Interviewer: The target is a putative PIN family toxin component of a toxin-antitoxin system from Rubrivirga.

Target sequence: MSSPRCVVDTNVLISAGLFRDRGPRRLVEWVIRYGTLLASEETVKEFRSRFVGRDKFDRYLPKESREEFVVEVIEDSEVVAVTTRLALCRDPDDDRFAELALDGAADVVVTGNTRDFPADIRGIPVVTPAAFVERYVGR

Starting minibinder sequence: MTRKEKLESYRKKFEDLFDAFKANGEKGAAEYLKAILAIGKAFHKEFPKPSEEVINVLVVYKEKKDAIIKRLNQ

Predicted structure:
């Protein structure tokens, strides 16, 4: 049985970092344990910039704890060298997840904002966190 | 050397090792993996506290290491 190779968007990763007892955190932990979490320099840079480089999360977690979570994500990911360039998404800043999915041979892209993406990325499905849990994790 | 120069020295070590691996036709992945792990261990010991610039070098290390591991498993 295959272990899914998963791209997880920045908002899901931020939610996972903020809330230990919620769905996004359980999803990310499941992917790390039973699948492969995919990352690139560009997705890590965006993740760190939004999660650590802004003050809006200071009231939730200290910057040092947020930095530590970024390191944990990097250490628990397969970091892929991405060379493909695409223009598929409504928000061009989200094209990096599609590019990672192709170059990383992803089985699935997980995002809360599926309307920004095409229905699939050249055969790679784009699903919500809830749909991911139903399809791969069970309940 | 300054902190910045040391960090750039580690980045270059990771990049140069990987470039040598590629120039060797991606053969000997086990030997290259041992080499990059040793450099990585020294890096972690010297820069244990995360920061933007440390994380930037960490990502390069992980990218090169993971590429070597992928060849080892083929």
């Amino acid at each position: 049985m295959s272990s899914p190779r998963c791209v997880v968007d920045t908002n899901v990763l931020i939610s996972a970092g903020l809330f230990r007892d919620r769905g996004p955190r359980r999803l990310v932990e499941w992917v790390i344990r039973y699948g492969t979490l995919l990352a690139s320099e560009e997705t890590v840079k965006e993740f760190r910039s939004r999660f650590v480089g802004r003050d809006k999360f200071d009231r939730y977690l200290p910057k040092e704890s947020r930095e530590e979570f970024v390191v944990e994500v990097i250490e628990d990911s397969e970091v892929v060298a991405v060379t493909t360039r695409l223009a598929l998404c409504r928000d061009p800043d989200d094209d990096r997840f599609a590019e990672l999915a192709l170059d990383g041979a992803a089985d699935v892209v997980v995002t809360g904002n599926t309307r920004d993406f095409p229905a699939d990325i050249r055969g790679i499905p784009v699903v919500t966190p809830a749909a991911f849990v139903e399809r791969y994790v069970g309940r | 050397m300054t902190r910045k120069e040391k960090l750039e020295s580690y980045r270059k070590k990771f990049e140069d090792l990987f470039d040598a691996f590629k120039a060797n036709g991606e053969k000997g992945a086990a030997e290259y993996l041992k080499a990059i792990l040793a450099i990585g261990k020294a890096f972690h010991k010297e820069f244990p506290k995360p920061s933007e610039e440390v994380i930037n070098v960490l990502v390069v290390y992980k990218e090169k290491k993971d590429a070597i591991i992928k060849r080892l498993n083929q």

Designer: All structures and binding effects here are computed predictions, not laboratory measurements.

Interviewer: In the model, does Glu52Asp + Lys62Glu on the binder tighten or loosen the complex?

Designer: It loosens the predicted complex greatly. In the starting design, Glu52 lies against the target's Arg48, while Lys62 hydrogen-bonds to the backbone of the target's Glu75 and Ser77. The variant has no reliable placement. Glutamate is probably unsuited to that acidic spot, but the substitutions can't be judged separately. The starting design remains the current lead.

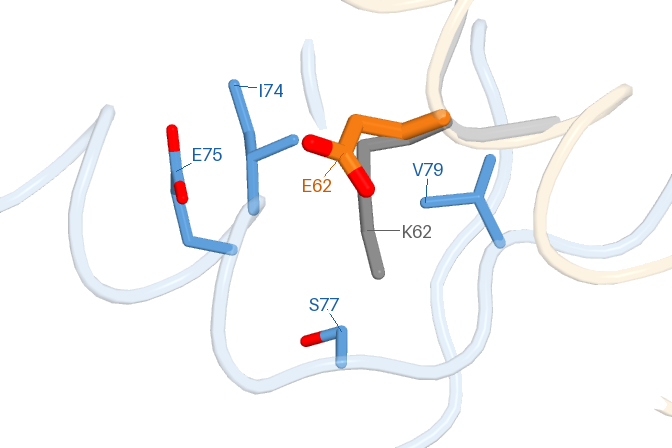
Lys62Glu overlaid on the earlier pose, with the old side chain gray, the new one orange, and target residues Ile74, Glu75, Ser77 and Val79 blue. In every panel, a dashed line is a polar contact in that particular model; some don't hold up in repeat predictions, and the text doesn't count them.

Interviewer: Is Glu63Asp bad news for binding?

Designer: Yes, the prediction is much worse. The binder's Glu63 rests on the target's Val79 and Ala81, close to the like charge of its Glu41. Aspartate keeps that charge and offers less hydrocarbon for packing, which may matter, though the model settles on no pose to inspect.

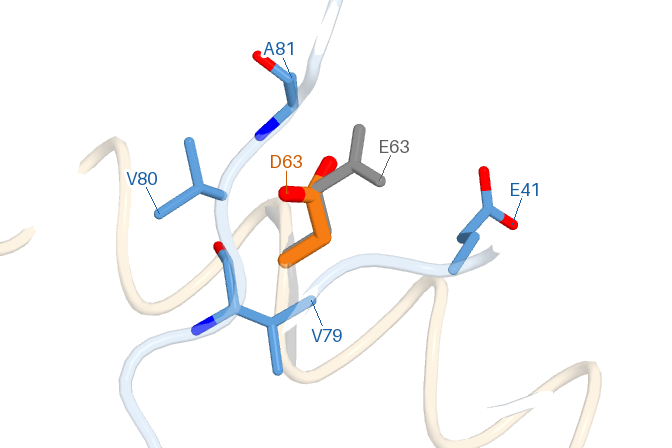
Glu63Asp overlaid on the earlier pose, with target Glu41, Val79 and Ala81.

Interviewer: How does Ile55Trp + Val59Ile affect the favourability of binding?

Designer: Computed favourability drops sharply. The binder's Ile55 sits against the target's Arg48, Val70 and Val71, and its Val59 against Glu41, Val44 and Ile74. Both replacements are bulkier and might crowd the interface, but without a trustworthy pose I can't single out either.

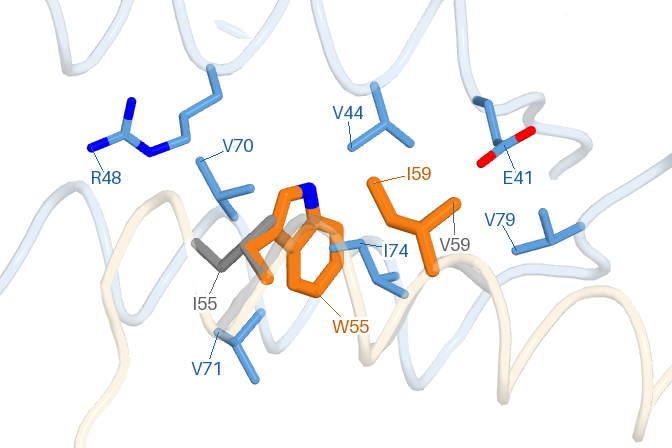
Ile55Trp + Val59Ile overlaid on the earlier pose, with target Val44, Arg48, Val70, Val71 and Ile74.

Interviewer: Is His44Lys + Ser51Asn likely to hurt the interaction?

Designer: No, it is predicted to help. His44, in the binder's second helix, only grazes the target's Glu75, whereas the longer, positively charged lysine forms a salt bridge with it. In the binder's loop, Asn51 brushes the target's Arg48 and Glu67 just as serine does. The bridge is a plausible cause, though neither substitution appears alone. This design becomes the current lead.

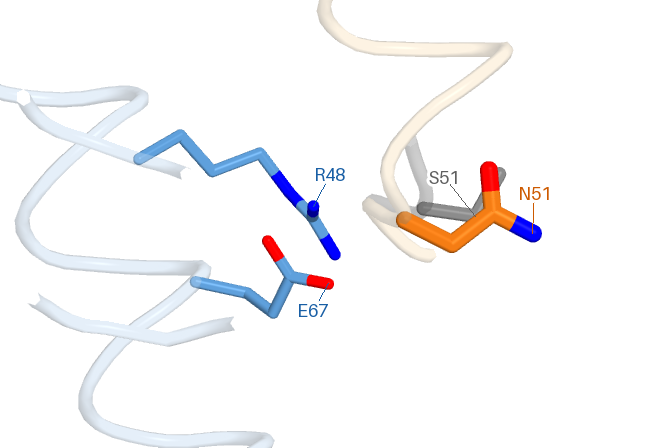
Ser51Asn beside target Arg48 and Glu67.

Interviewer: Is the Glu52Leu variant a stronger binder?

Designer: No, it is predicted to be far weaker than the current lead. Position 52, in the binder's third helix, lies against the target's Arg48 with either side chain. Leucine preserves the contact, so the loss may come from giving up a polar group beside that arginine.

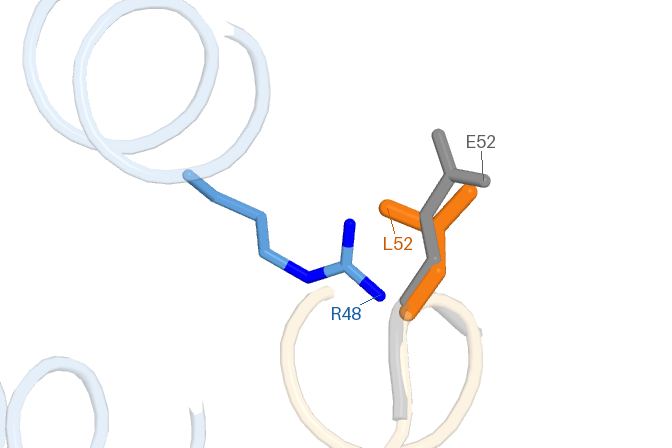
Glu52Leu beside target Arg48.

Interviewer: Which way does affinity move with Glu52Ile?

Designer: Steeply downward, in the model. Isoleucine also takes over glutamate's packing against the target's Arg48. A differently branched hydrocarbon fares poorly too, suggesting that nonpolar contact alone is not enough here.

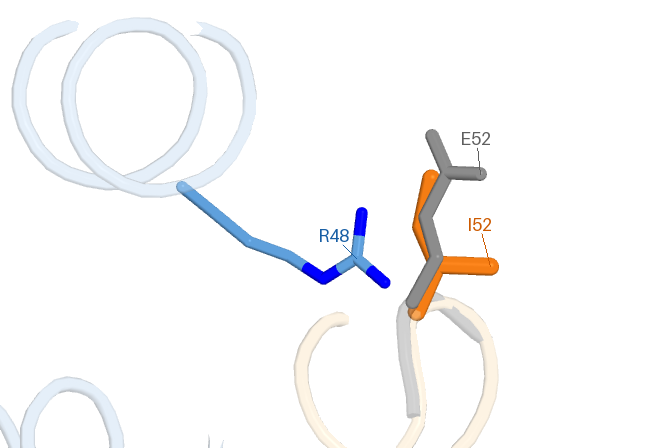
Glu52Ile beside target Arg48.

Interviewer: Does Glu63Ile tighten or loosen the complex?

Designer: It tightens the modelled complex. Isoleucine keeps glutamate's contact with the target's Val79, gives up Ala81, and removes the negative charge near the target's Glu41. I infer that a compact hydrophobic group suits this patch better than either acid. This is now the current lead, with Lys44 and Asn51 carried along.

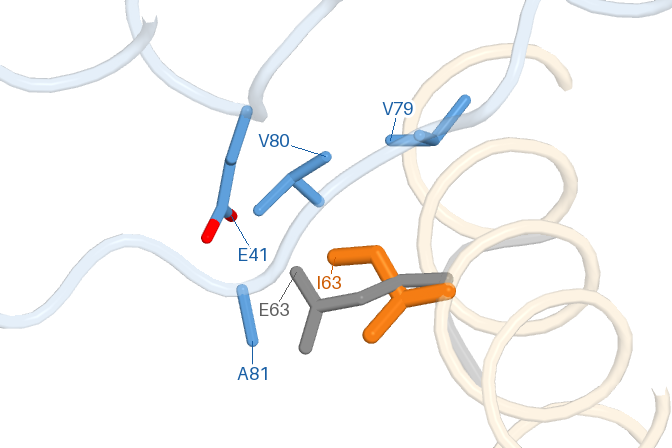
Glu63Ile with target Glu41, Val79 and Ala81.

Interviewer: Is Lys62Tyr bad news for binding?

Designer: Yes, predicted binding weakens. Tyrosine still leans on the target's Ile74, Glu75 and Val79, but lysine's hydrogen bonds to the backbone of Glu75 and Ser77 disappear. Exposed carbonyl oxygens at the end of a helix suit an ammonium group, and a ring apparently can't fill that role.

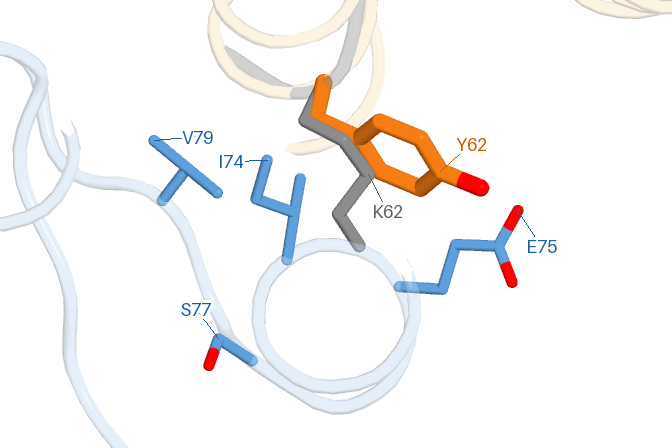
Lys62Tyr with target Ile74, Glu75, Ser77 and Val79.

Interviewer: What does Asp66Ser do to the favourability of binding?

Designer: It goes down in the prediction. The binder's Asp66 rests on the target's Glu78 and hydrogen-bonds to the backbone of Val79, in a strand. The smaller serine hardly reaches either, which probably explains the loss. The binder's Lys70 also loses its proximity to the like-charged Arg5 of the target, but any relief is insufficient.

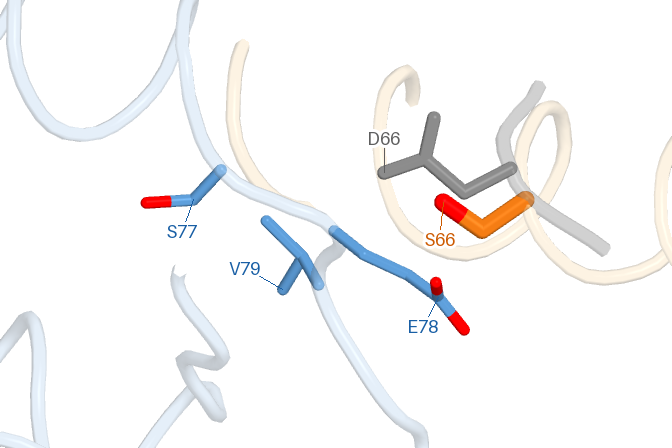
Asp66Ser with target Ser77, Glu78 and Val79.

Interviewer: Is Asn51His + Leu58Phe likely to hurt the interaction?

Designer: Yes, the model says it hurts badly. His51 brushes the target's Arg48 but no longer Glu67. Phe58 keeps leucine's contacts with the target's Val71 and Ile74 and adds Glu75, while the binder's Ile55 loses the target's Val70. The ring may be nudging the helices apart, though histidine could also contribute.

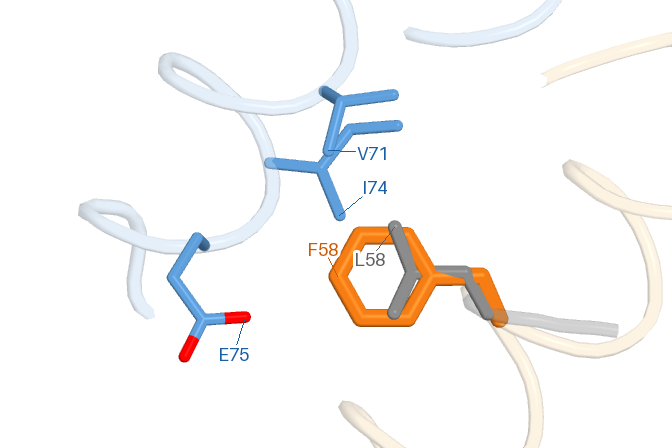
Leu58Phe with target Val71, Ile74 and Glu75.

Interviewer: Does Ile63Phe make a stronger binder?

Designer: No, a much weaker one is predicted. Isoleucine contacts the target's Val79, and phenylalanine extends across Val80 and Ala81 too. Meanwhile, the binder's Asp66 stops packing against the target's Glu78, and its Lys70 parts from Arg5. The ring seems to gain local contact by shifting the helix, so size appears to matter alongside hydrophobicity.

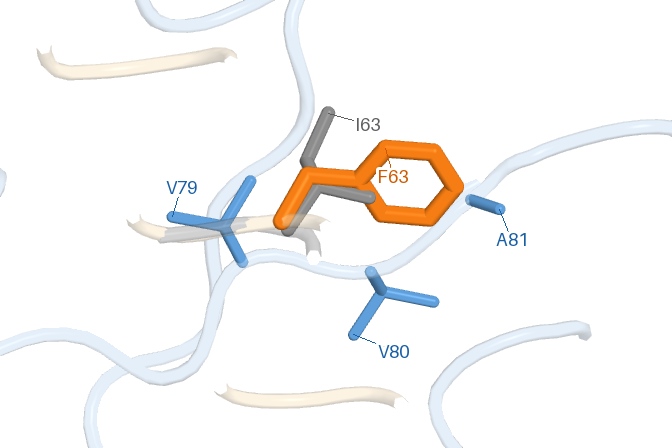
Ile63Phe with target Val79, Val80 and Ala81.

Interviewer: Where does affinity go with Glu52Arg + Asp66Thr?

Designer: Predicted affinity falls. Arg52 still lies against the target's Arg48, now pairing like charges. Thr66 stays on the target's Glu78 but lacks the hydrogen bond to Val79. Either could be responsible. The pair costs less than leucine or isoleucine at 52 did against their lead, so polarity there may matter more than the sign of the charge.

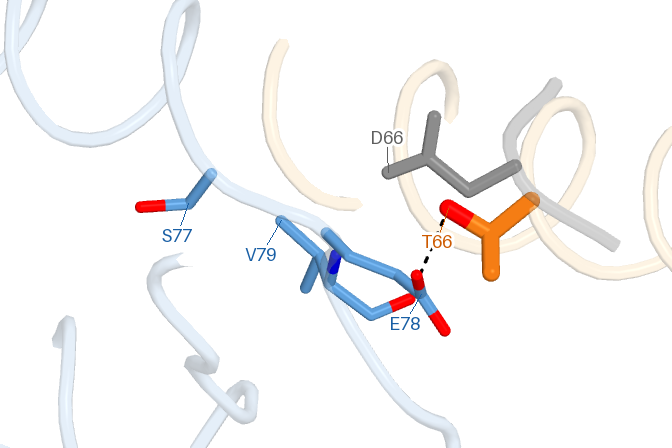
Asp66Thr with target Ser77, Glu78 and Val79.

Interviewer: Does Leu58Asn tighten or loosen the complex?

Designer: It loosens the modelled complex considerably. Asparagine gains a hydrogen bond to the target's Glu75 but abandons leucine's packing on Val71 and Ile74. A polar bond that competes with water is probably poor compensation for a well-fitted cover over that hydrophobic patch.

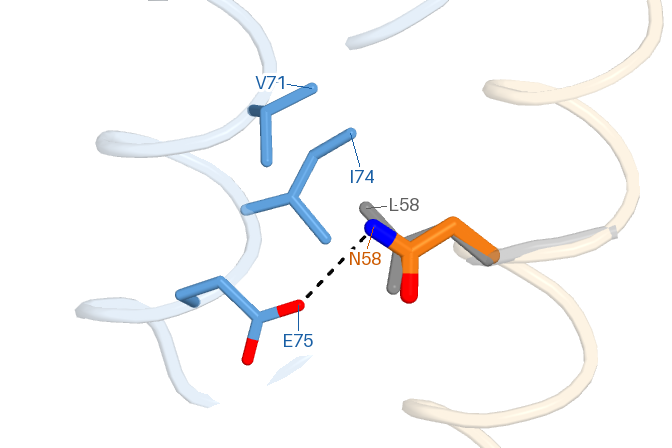
Leu58Asn with target Val71, Ile74 and Glu75.

Interviewer: Is Lys62Arg bad news for binding?

Designer: Yes, the computed binding is weaker. Arginine retains lysine's hydrogen bonds to the target's backbone, adds one to Ile74, and forms a salt bridge with Glu75. It loses the packing on Ile74, and the binder's Lys70 is no longer near the target's Arg5. These contacts don't readily explain the decline; perhaps the broader tip fits less well.

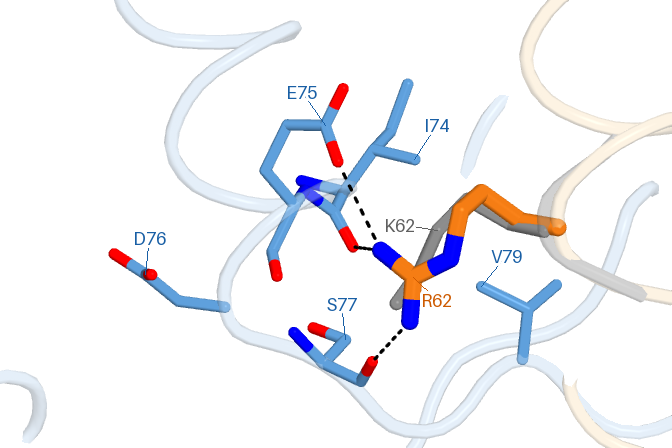
Lys62Arg with target Ile74, Glu75, Ser77 and Val79.

Interviewer: How is the favourability of binding affected by Glu52Asp alone?

Designer: It decreases in the model. Aspartate keeps the contact with the target's Arg48 and even adds a salt bridge, but the binder's Ile55 comes off the target's Val70. The shorter side chain may make its bridge at the expense of neighbouring packing.

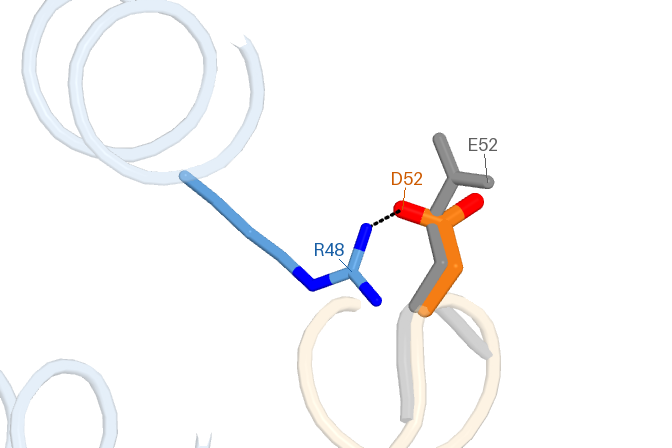
Glu52Asp beside target Arg48.

Interviewer: Is Asp66Glu likely to hurt the interaction?

Designer: Yes, it is expected to. Glutamate keeps the charge and the contact with the target's Glu78, yet misses the backbone of Val79. Serine and threonine lose that same hydrogen bond, which suggests it depends on aspartate's particular reach and shape.

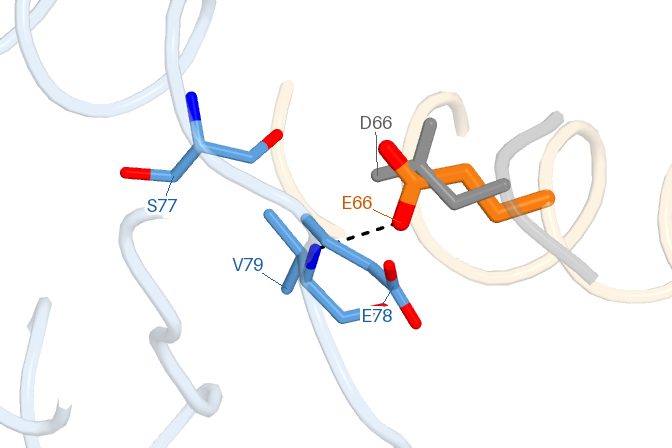
Asp66Glu with target Ser77, Glu78 and Val79.

Interviewer: Is the Ile55Val + Val59Tyr variant a stronger binder?

Designer: No, its predicted binding is far weaker. Valine shortens the side chain facing the target's Val70 and Val71, while tyrosine brings a large ring to the space by the target's Val44 and Ile74. A gap, crowding or both are conceivable, but the pose is too uncertain to tell.

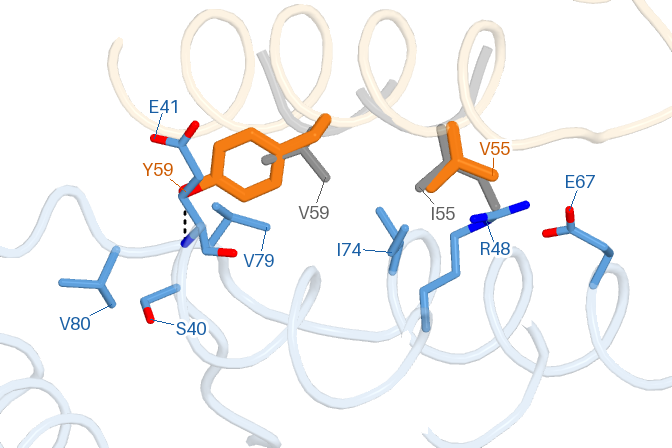
Ile55Val + Val59Tyr with target Glu41, Arg48, Ile74 and Val79.

Interviewer: Which direction does affinity take with Val59Ala?

Designer: A long way down, according to the model. Alanine loses valine's contacts with the target's Glu41, Val44 and Ile74, and only skims Val79. The binder's Ile63 now meets the target's Glu41, without making up for it. The likely cost is an underfilled hollow in the middle of the interface.

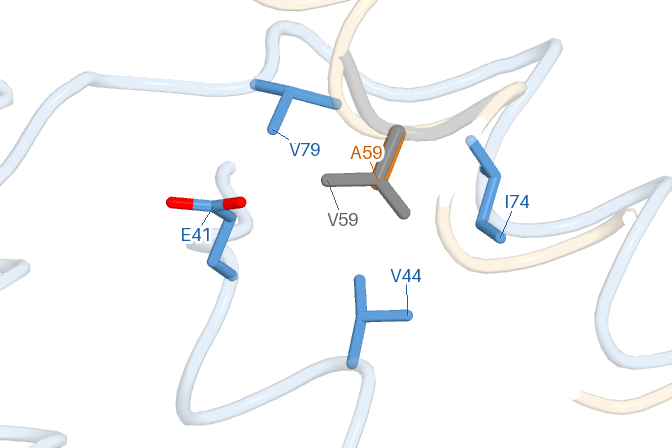
Val59Ala with target Glu41, Val44, Ile74 and Val79.

Interviewer: Which design comes out best overall?

Designer: The one carrying His44Lys + Ser51Asn + Glu63Ile. It is predicted to bind far better than the starting design, and its interface is modelled with confidence.

Final sequence: MTRKEKLESYRKKFEDLFDAFKANGEKGAAEYLKAILAIGKAFKKEFPKPNEEVINVLVVYKIKKDAIIKRLNQ

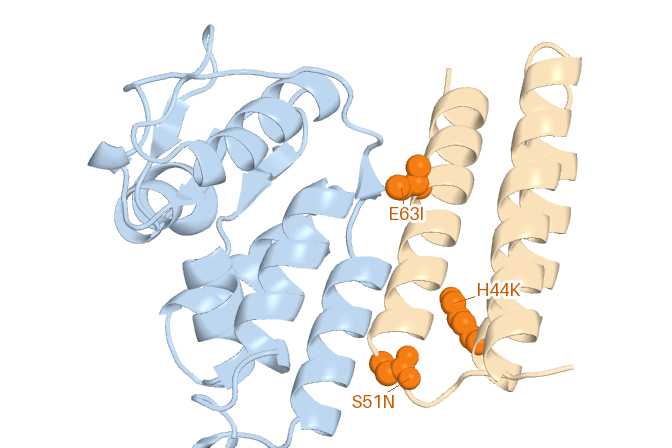
The whole final complex, with the target pale blue, the binder pale orange, and side chains that differ from the start as orange spheres.

Interviewer: What does this target want from a binder?

Designer: The predictions favor a helix bearing modestly sized aliphatic side chains. The binder's Ile55, Leu58 and Val59 cover the target's Val44, Val70, Val71 and Ile74, with Pro50 from the preceding loop also resting on Val71. At binder position 63, they favor isoleucine against the target's Val79, with no acid near its Glu41.

Around that core, they favor precisely sized polar residues on the binder: Lys62 for the target backbone at Glu75 and Ser77, Asp66 for the backbone of Val79, and Glu52 beside Arg48. Lys44, bridging to the target's Glu75, is also worth keeping, although its benefit is seen only together with Asn51.

The substitutions to avoid on the binder are hydrocarbons at 52, a small polar residue at 58, alanine at 59, and rings at 62 or 63. Rings at 55, 58 and 59 look risky too, on the evidence of paired substitutions. Even swaps that preserve charge at 52, 62 and 66 lower predicted binding, and an extra salt bridge or hydrogen bond is a poor trade in these models when existing packing is lost.